Student: The target is a DUF4105 domain-containing protein from Chitinophaga: MRCLLFLLLPLSAFSQTPTVHVIVALCDNANQGIVKVPARIGNGQDPANNLYWGCGYGVKTFLKKQPEWQFLRLIQHPKPYIPERIIFKHRTTGVHLVADAYDGAYMKTALTDFLQYAGGHQKHRIENIPAGGEARLICFVGHNGLMDFSLAQFPRKTDTLKREVAIFACASRPYFYDAIRQTGATPLIWTTHLLSPEAYTLDAMLDSWLKKEPHAVTHEKVAQAYHQYQRCGLKGARRLFATGW

The starting nanobody, numbered sequentially along its chain, is: EVQLVESGGGVVQPGGSLRLSCAASGFTVSKYIMSWVRQAPGKGPEWVSSILPKKSITLYADSVKGRFTISRDNSKNTLYLQMNSLRPEDTALYYCARDNIPFRRFLEWWLSEHSSQGTLVTVSS

In silico complex, binder last:
Amino acid sequence: MRCLLFLLLPLSAFSQTPTVHVIVALCDNANQGIVKVPARIGNGQDPANNLYWGCGYGVKTFLKKQPEWQFLRLIQHPKPYIPERIIFKHRTTGVHLVADAYDGAYMKTALTDFLQYAGGHQKHRIENIPAGGEARLICFVGHNGLMDFSLAQFPRKTDTLKREVAIFACASRPYFYDAIRQTGATPLIWTTHLLSPEAYTLDAMLDSWLKKEPHAVTHEKVAQAYHQYQRCGLKGARRLFATGW
Amino acid sequence: EVQLVESGGGVVQPGGSLRLSCAASGFTVSKYIMSWVRQAPGKGPEWVSSILPKKSITLYADSVKGRFTISRDNSKNTLYLQMNSLRPEDTALYYCARDNIPFRRFLEWWLSEHSSQGTLVTVSS
Repeated sequence: MRCLLFLLLPLSAFSQTPTVHVIVALCDNANQGIVKVPARIGNGQDPANNLYWGCGYGVKTFLKKQPEWQFLRLIQHPKPYIPERIIFKHRTTGVHLVADAYDGAYMKTALTDFLQYAGGHQKHRIENIPAGGEARLICFVGHNGLMDFSLAQFPRKTDTLKREVAIFACASRPYFYDAIRQTGATPLIWTTHLLSPEAYTLDAMLDSWLKKEPHAVTHEKVAQAYHQYQRCGLKGARRLFATGW
Repeated sequence: EVQLVESGGGVVQPGGSLRLSCAASGFTVSKYIMSWVRQAPGKGPEWVSSILPKKSITLYADSVKGRFTISRDNSKNTLYLQMNSLRPEDTALYYCARDNIPFRRFLEWWLSEHSSQGTLVTVSS
């Protein structure tokens, strides 16, 4: 064996299975600039009944029904503004998915954390699962809070790692364009029109991303899932979603 | 107090034009997403168009794209819908709304809580 080895030690990019980190801003009739939904599903402090979480097409409930996702843990109040966290493992790839349900009154915090993760900030581990800025795909699900308020600053990229983002919120491309560019992340899926950000589009995007399919294939699968559940017309669904800049 | 008052509806022949107005008070139109929603007789409500804040982005349902134009006049605090090349299927009560309407399947519930009368557009020969 030669000493050279050194080999340079290995490229750290070689070292582990990537993580998906999903930030869900709970639907909140009282604290968000939305047309109100029925009160039972629009309470941003009640994850169990919330439109984007515990309801039938919410991230928690929908993903628990998918056979490819192994449920690992449900964690209550990992932070005061995060009522619930769920962790899944993808059965065939071993990829972990961490999803955080943010209290709907904390939309500004949710978007701030999303952009920081996209820029590689707030790197942390949850029971040895790389999370936050260590994740390789960072997703947002919920109302586009940038319609309601502005953020004073957008985080800059803090490292050389490549990350992708997906933003399931109404008109997310034009509103998040400058912010995502500053983070250095690559937009995988975002939107140009009004969107019902229910979990079947997140699920379709994840299935394609885990198979390492080209972005055009991911885009088509997301559009097809949206049309299947919304019955809105496939041409319109294709225009609603965008991939890339 | 937030108020929205729709006007400008009427009877017109196919191919004709109308301009709807939505006079707003109690808030500044340009700071909010503003939308038009319509309900045809015996049918569920349909989102028509929105104009978004900050970016002045306009969005249209496929059924009206190219024929309708949403706009606002900030000096009059008023939202408009210019409707050209009208068709019989455009016949409906038209309502304006403040705030984002992302959930088309909840539009019936939203409309049942809505207190304005709208403005009626009738397109017939």

Tutor: All structures and binding outcomes here are computed predictions, not measurements.

Student: Does the binder substitution K54->R disrupt association with the target?

Tutor: No, predicted association is about the same, so K54 stays. The lysine hydrogen-bonds to target S150 and the backbone of L146 and F149. Arginine instead rests against target M147 and F149, apparently an even trade.

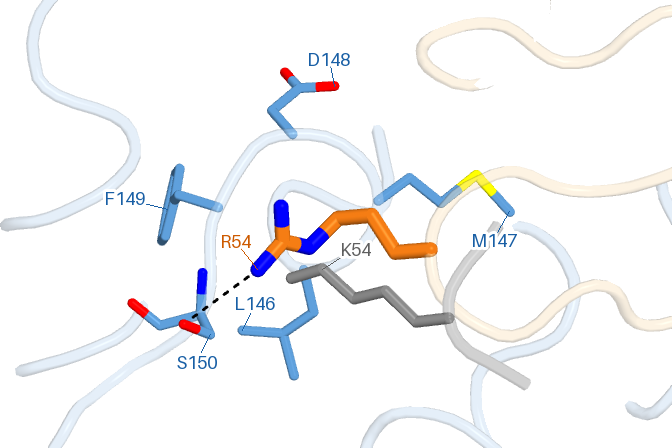
K54->R, with the old side chain gray, the new one orange, and target L146, M147, D148, F149 and S150 blue. Dashes in these pictures mark polar contacts in a single prediction; the text goes by what most predictions agree on, which may be fewer bonds.

Student: Suppose I introduce P53->W. What happens to binding?

Tutor: Predicted binding decreases sharply. Binder P53 makes a backbone hydrogen bond to target Y175, whereas the mutant cannot be placed reliably on the target. Tryptophan may be too bulky or may reshape the loop.

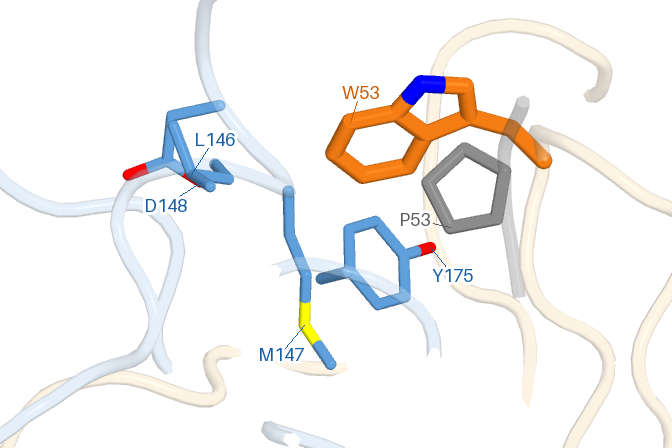
P53->W laid onto the earlier design's pose, near target L146, M147, D148 and Y175.

Student: Quick check on F103->W: gain, loss, or wash?

Tutor: A predicted wash, so F103 stays. Both rings touch target L51 and S196. Tryptophan exchanges target P197 for V37, and binder R105 picks up target Y57. Either aromatic seems to suit this largely nonpolar patch.

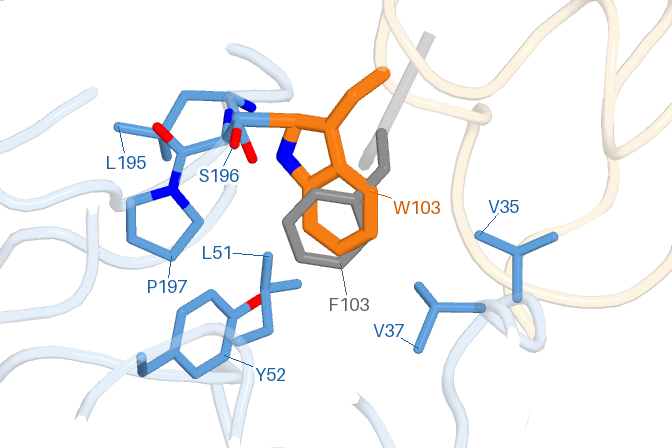
F103->W among target V37, L51, S196 and P197.

Student: Does P53->V reduce the binder's affinity?

Tutor: Yes, it greatly reduces predicted affinity. Valine keeps the backbone bond to target Y175 and touches M147, but binder K54 loses its hydrogen bond to target S150. Since even a modest side chain is costly, proline's backbone constraint may be what matters.

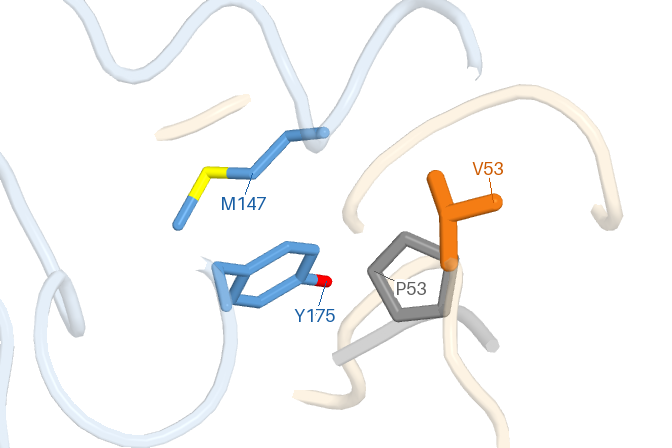
P53->V beside target M147 and Y175.

Student: Does Y32->R disrupt association?

Tutor: No, association is predicted to improve, and this mutant becomes the parent sequence. Tyrosine has no steady partner, while arginine grazes target G33, and binder F103 gains contact with target E198. These small changes don't fully explain the benefit.

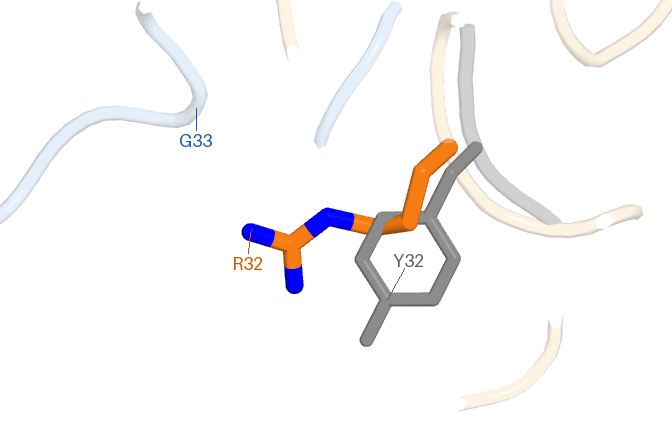
Y32->R near target G33.

Student: What happens to binding with P53->G?

Tutor: Predicted binding falls steeply. The parent sequence has the backbone bond to target Y175, but the mutant has no trustworthy bound arrangement. Large, branched and flexible replacements all fare badly, suggesting that proline's ring holds this loop in shape.

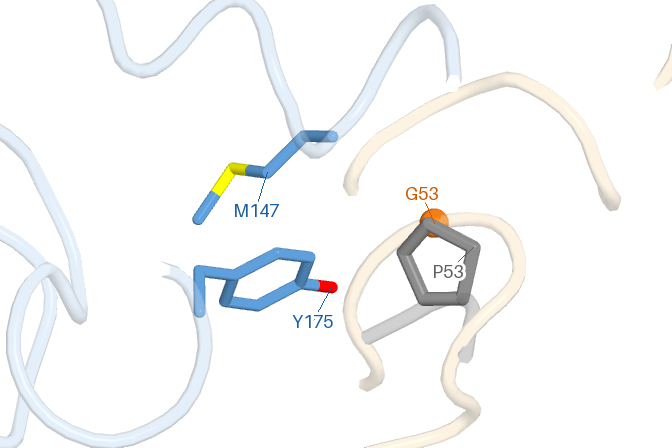
P53->G beside target M147 and Y175.

Student: And L59->S: gain, loss, or wash?

Tutor: A large predicted loss. Leucine lies against target H193 and L194. Serine reaches only H193, and binder W47 also loses target L194. A short polar side chain probably covers that hydrophobic spot poorly.

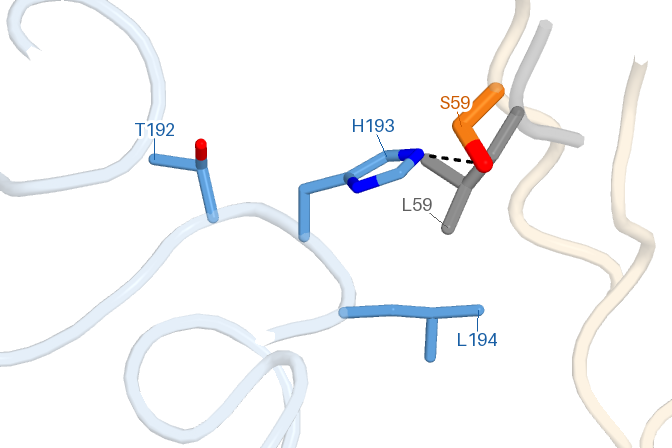
L59->S with target T192, H193 and L194.

Student: Does W109->Y reduce affinity?

Tutor: No, it raises predicted affinity and joins the parent sequence. Tryptophan touches target V37 and P38, and tyrosine keeps both while adding K36. The smaller ring may settle more easily along this target loop.

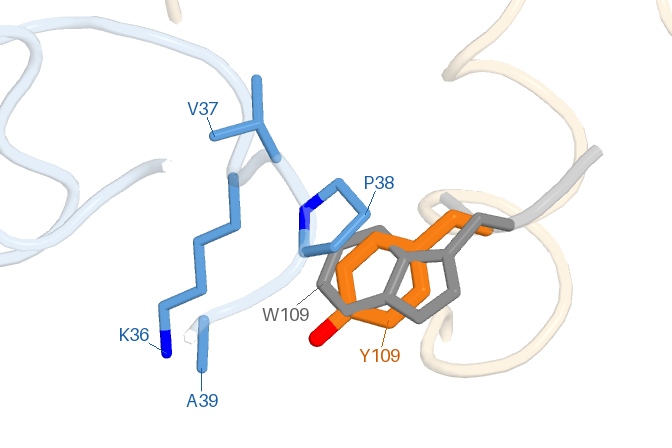
W109->Y alongside target K36, V37, P38 and A39.

Student: Does P102->S disrupt association?

Tutor: No, modelled association is essentially unaffected, and P102 stays. Proline's backbone hydrogen bond to target S196 gives way to a serine contact with target L194. Binder I33 and N100 also reach that leucine as W47 leaves it. Target G33 gains binder R32 but loses D99 and its backbone bond to N100. The changes seem to cancel.

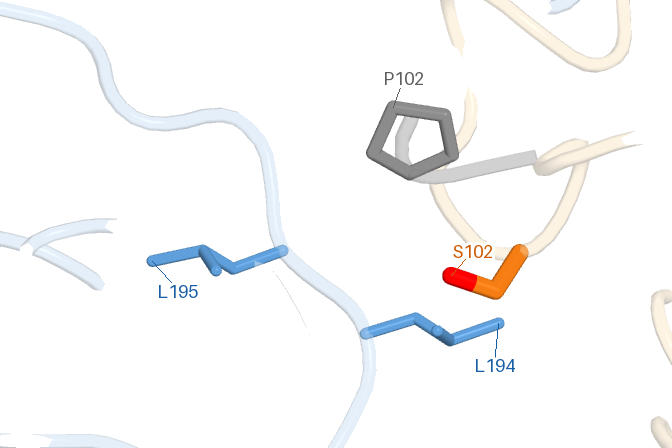
P102->S near target L194 and L195, with the old binder laid onto the new pose.

Student: If I introduce N100->A, what happens to binding?

Tutor: Predicted binding increases, so A100 is carried forward. Asparagine makes backbone-to-backbone hydrogen bonds with target G33 and V35 and touches H143 and C170, while alanine has no steady contact. The binder shifts, however: its I101 and P102 meet target L194, and its R32 meets target G33. Binder W47, D99 and I101 lose target L194, G33 and V35, respectively. The benefit plausibly comes from this new seating.

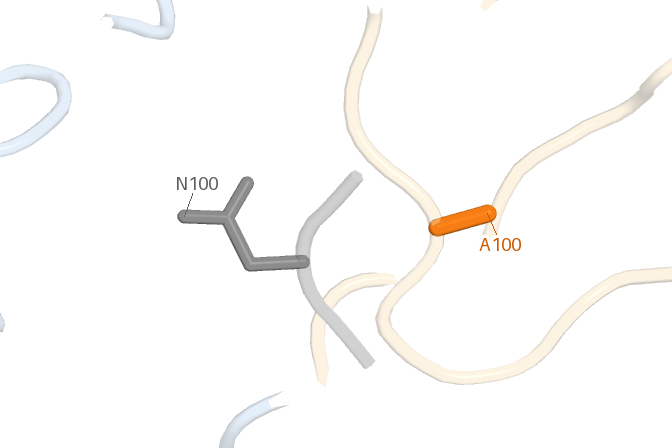
N100->A, with the old binder laid onto the new pose and no target residue close enough to draw.

Student: Is W110->Q a gain, a loss, or a wash?

Tutor: A large loss in the predictions. Tryptophan only brushes target V35, and glutamine also contacts it. Binder R32, F103 and F106 lose target G33, L194 and V35, respectively, although binder I57 gains target Y175 and binder F106 gains target P38 and I41. Tryptophan may support the shape of its own loop, since its direct contact cannot explain so large an effect.

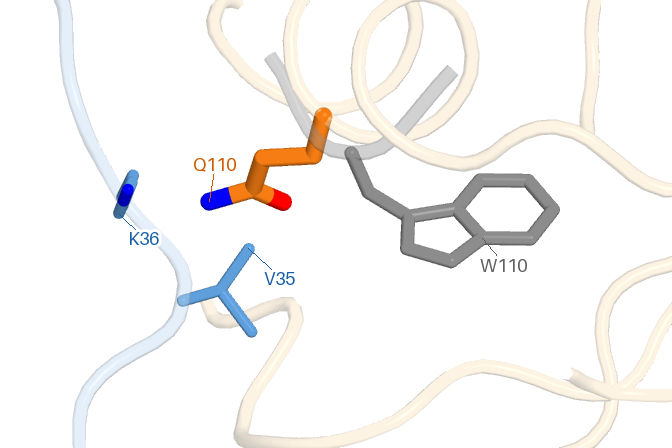
W110->Q near target V35 and K36.

Student: Does F106->M reduce affinity?

Tutor: No, expected affinity stays about level, and F106 remains. Methionine keeps the contacts with target V35 and V37 but loses L51, while binder Y109 gains target I41. A flexible hydrophobic chain seems able to stand in for the ring.

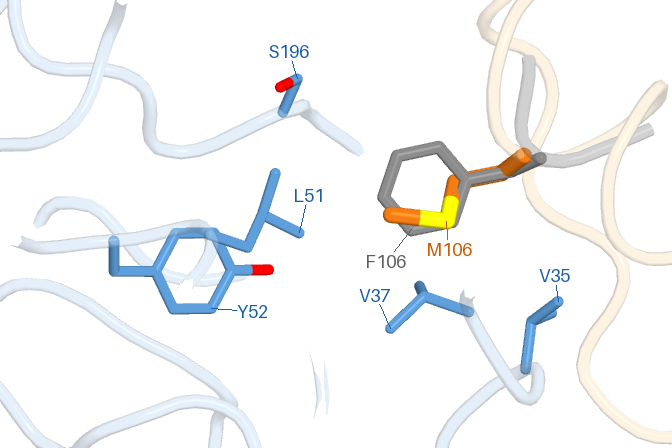
F106->M among target V35, V37, L51 and Y52.

Student: Does Y109->T disrupt association?

Tutor: Yes, predicted association weakens. Tyrosine lies against target V37 and P38, whereas threonine holds no steady contact. Binder R32 also loses target G33, though binder I101 gains target V35. Threonine is probably too short to cover a surface that both tyrosine and tryptophan reach.

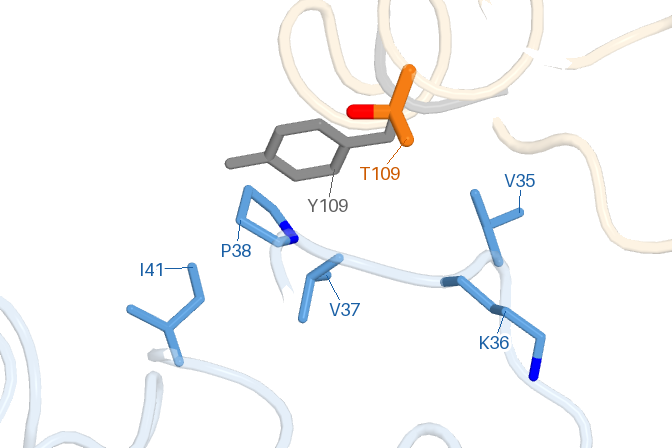
Y109->T alongside target K36, V37, P38 and I41.

Student: What does F103->R do to binding?

Tutor: Computed binding decreases. In the current parent sequence, phenylalanine nestles against target L194, L195 and Y226, while arginine touches only S196. Binder I101 moves from target L194 to V35, and binder Y109 and W110 gain contact with target K36 and V35, respectively. A charged group likely suits this patch less well than an aromatic ring.

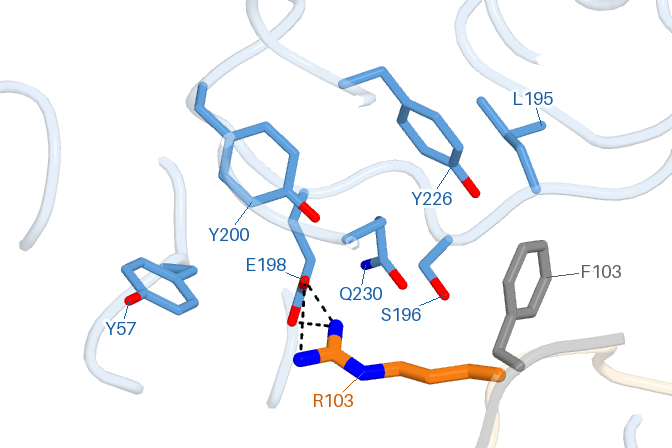
F103->R among target L195, S196, E198 and Y226.

Student: Quick check on R32->Y: gain, loss, or wash?

Tutor: A large predicted loss, so R32 stays. Arginine rests on target G33, and tyrosine again finds no steady partner. Binder I101 and F103 leave target L194 and gain V35 and P197, respectively. Binder F106 loses target V35, while binder W47 regains target L194. This agrees with the earlier comparison at this position and suggests that arginine helps seat the neighbouring binder loop.

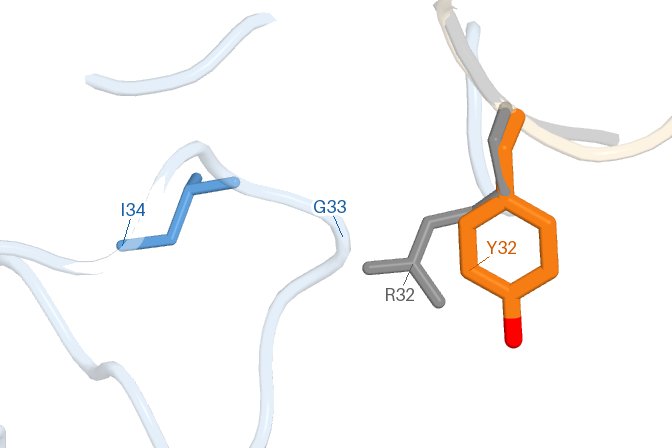
R32->Y near target G33 and I34.

Student: Which design comes out best overall?

Tutor: The one carrying Y32->R/N100->A/W109->Y. It is predicted to bind far better than the start, with a confidently modelled interface: EVQLVESGGGVVQPGGSLRLSCAASGFTVSKRIMSWVRQAPGKGPEWVSSILPKKSITLYADSVKGRFTISRDNSKNTLYLQMNSLRPEDTALYYCARDAIPFRRFLEYWLSEHSSQGTLVTVSS

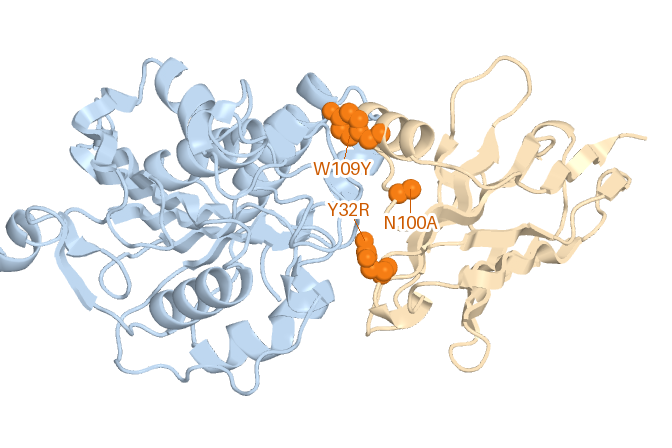
The whole final complex, with the target pale blue, the binder pale orange, and the Y32->R/N100->A/W109->Y side chains as orange spheres.

Student: So what does this target want from a binder?

Tutor: The predictions favor nonpolar cover over three patches, supported by polar contacts. Around target M147, P174 and Y175, binder I33, L52, P53, K55 and I57 supply the cover, and position 53 strongly prefers proline. Binder K54 adds hydrogen bonds, though arginine does about as well.

Around target H193, L194, L195 and Y226, the contacts come from binder W47, L59, I101, P102 and F103. Leucine is favored at 59 and an aromatic at 103, while 102 tolerates serine. Binder D62 and R105 form salt bridges with target R239 and E198, respectively, but no mutant tests their worth.

Along the target loop from G33 to P38, the predictions favor a binder with arginine at 32, a hydrophobic side chain at 106, and an aromatic at 109, preferably tyrosine. They also favor binder A100 and W110, which make little direct contact and may act through loop shape.

They argue against replacing P53, putting small polar residues at 59 or 109, and using arginine at 103, glutamine at 110 or tyrosine at 32.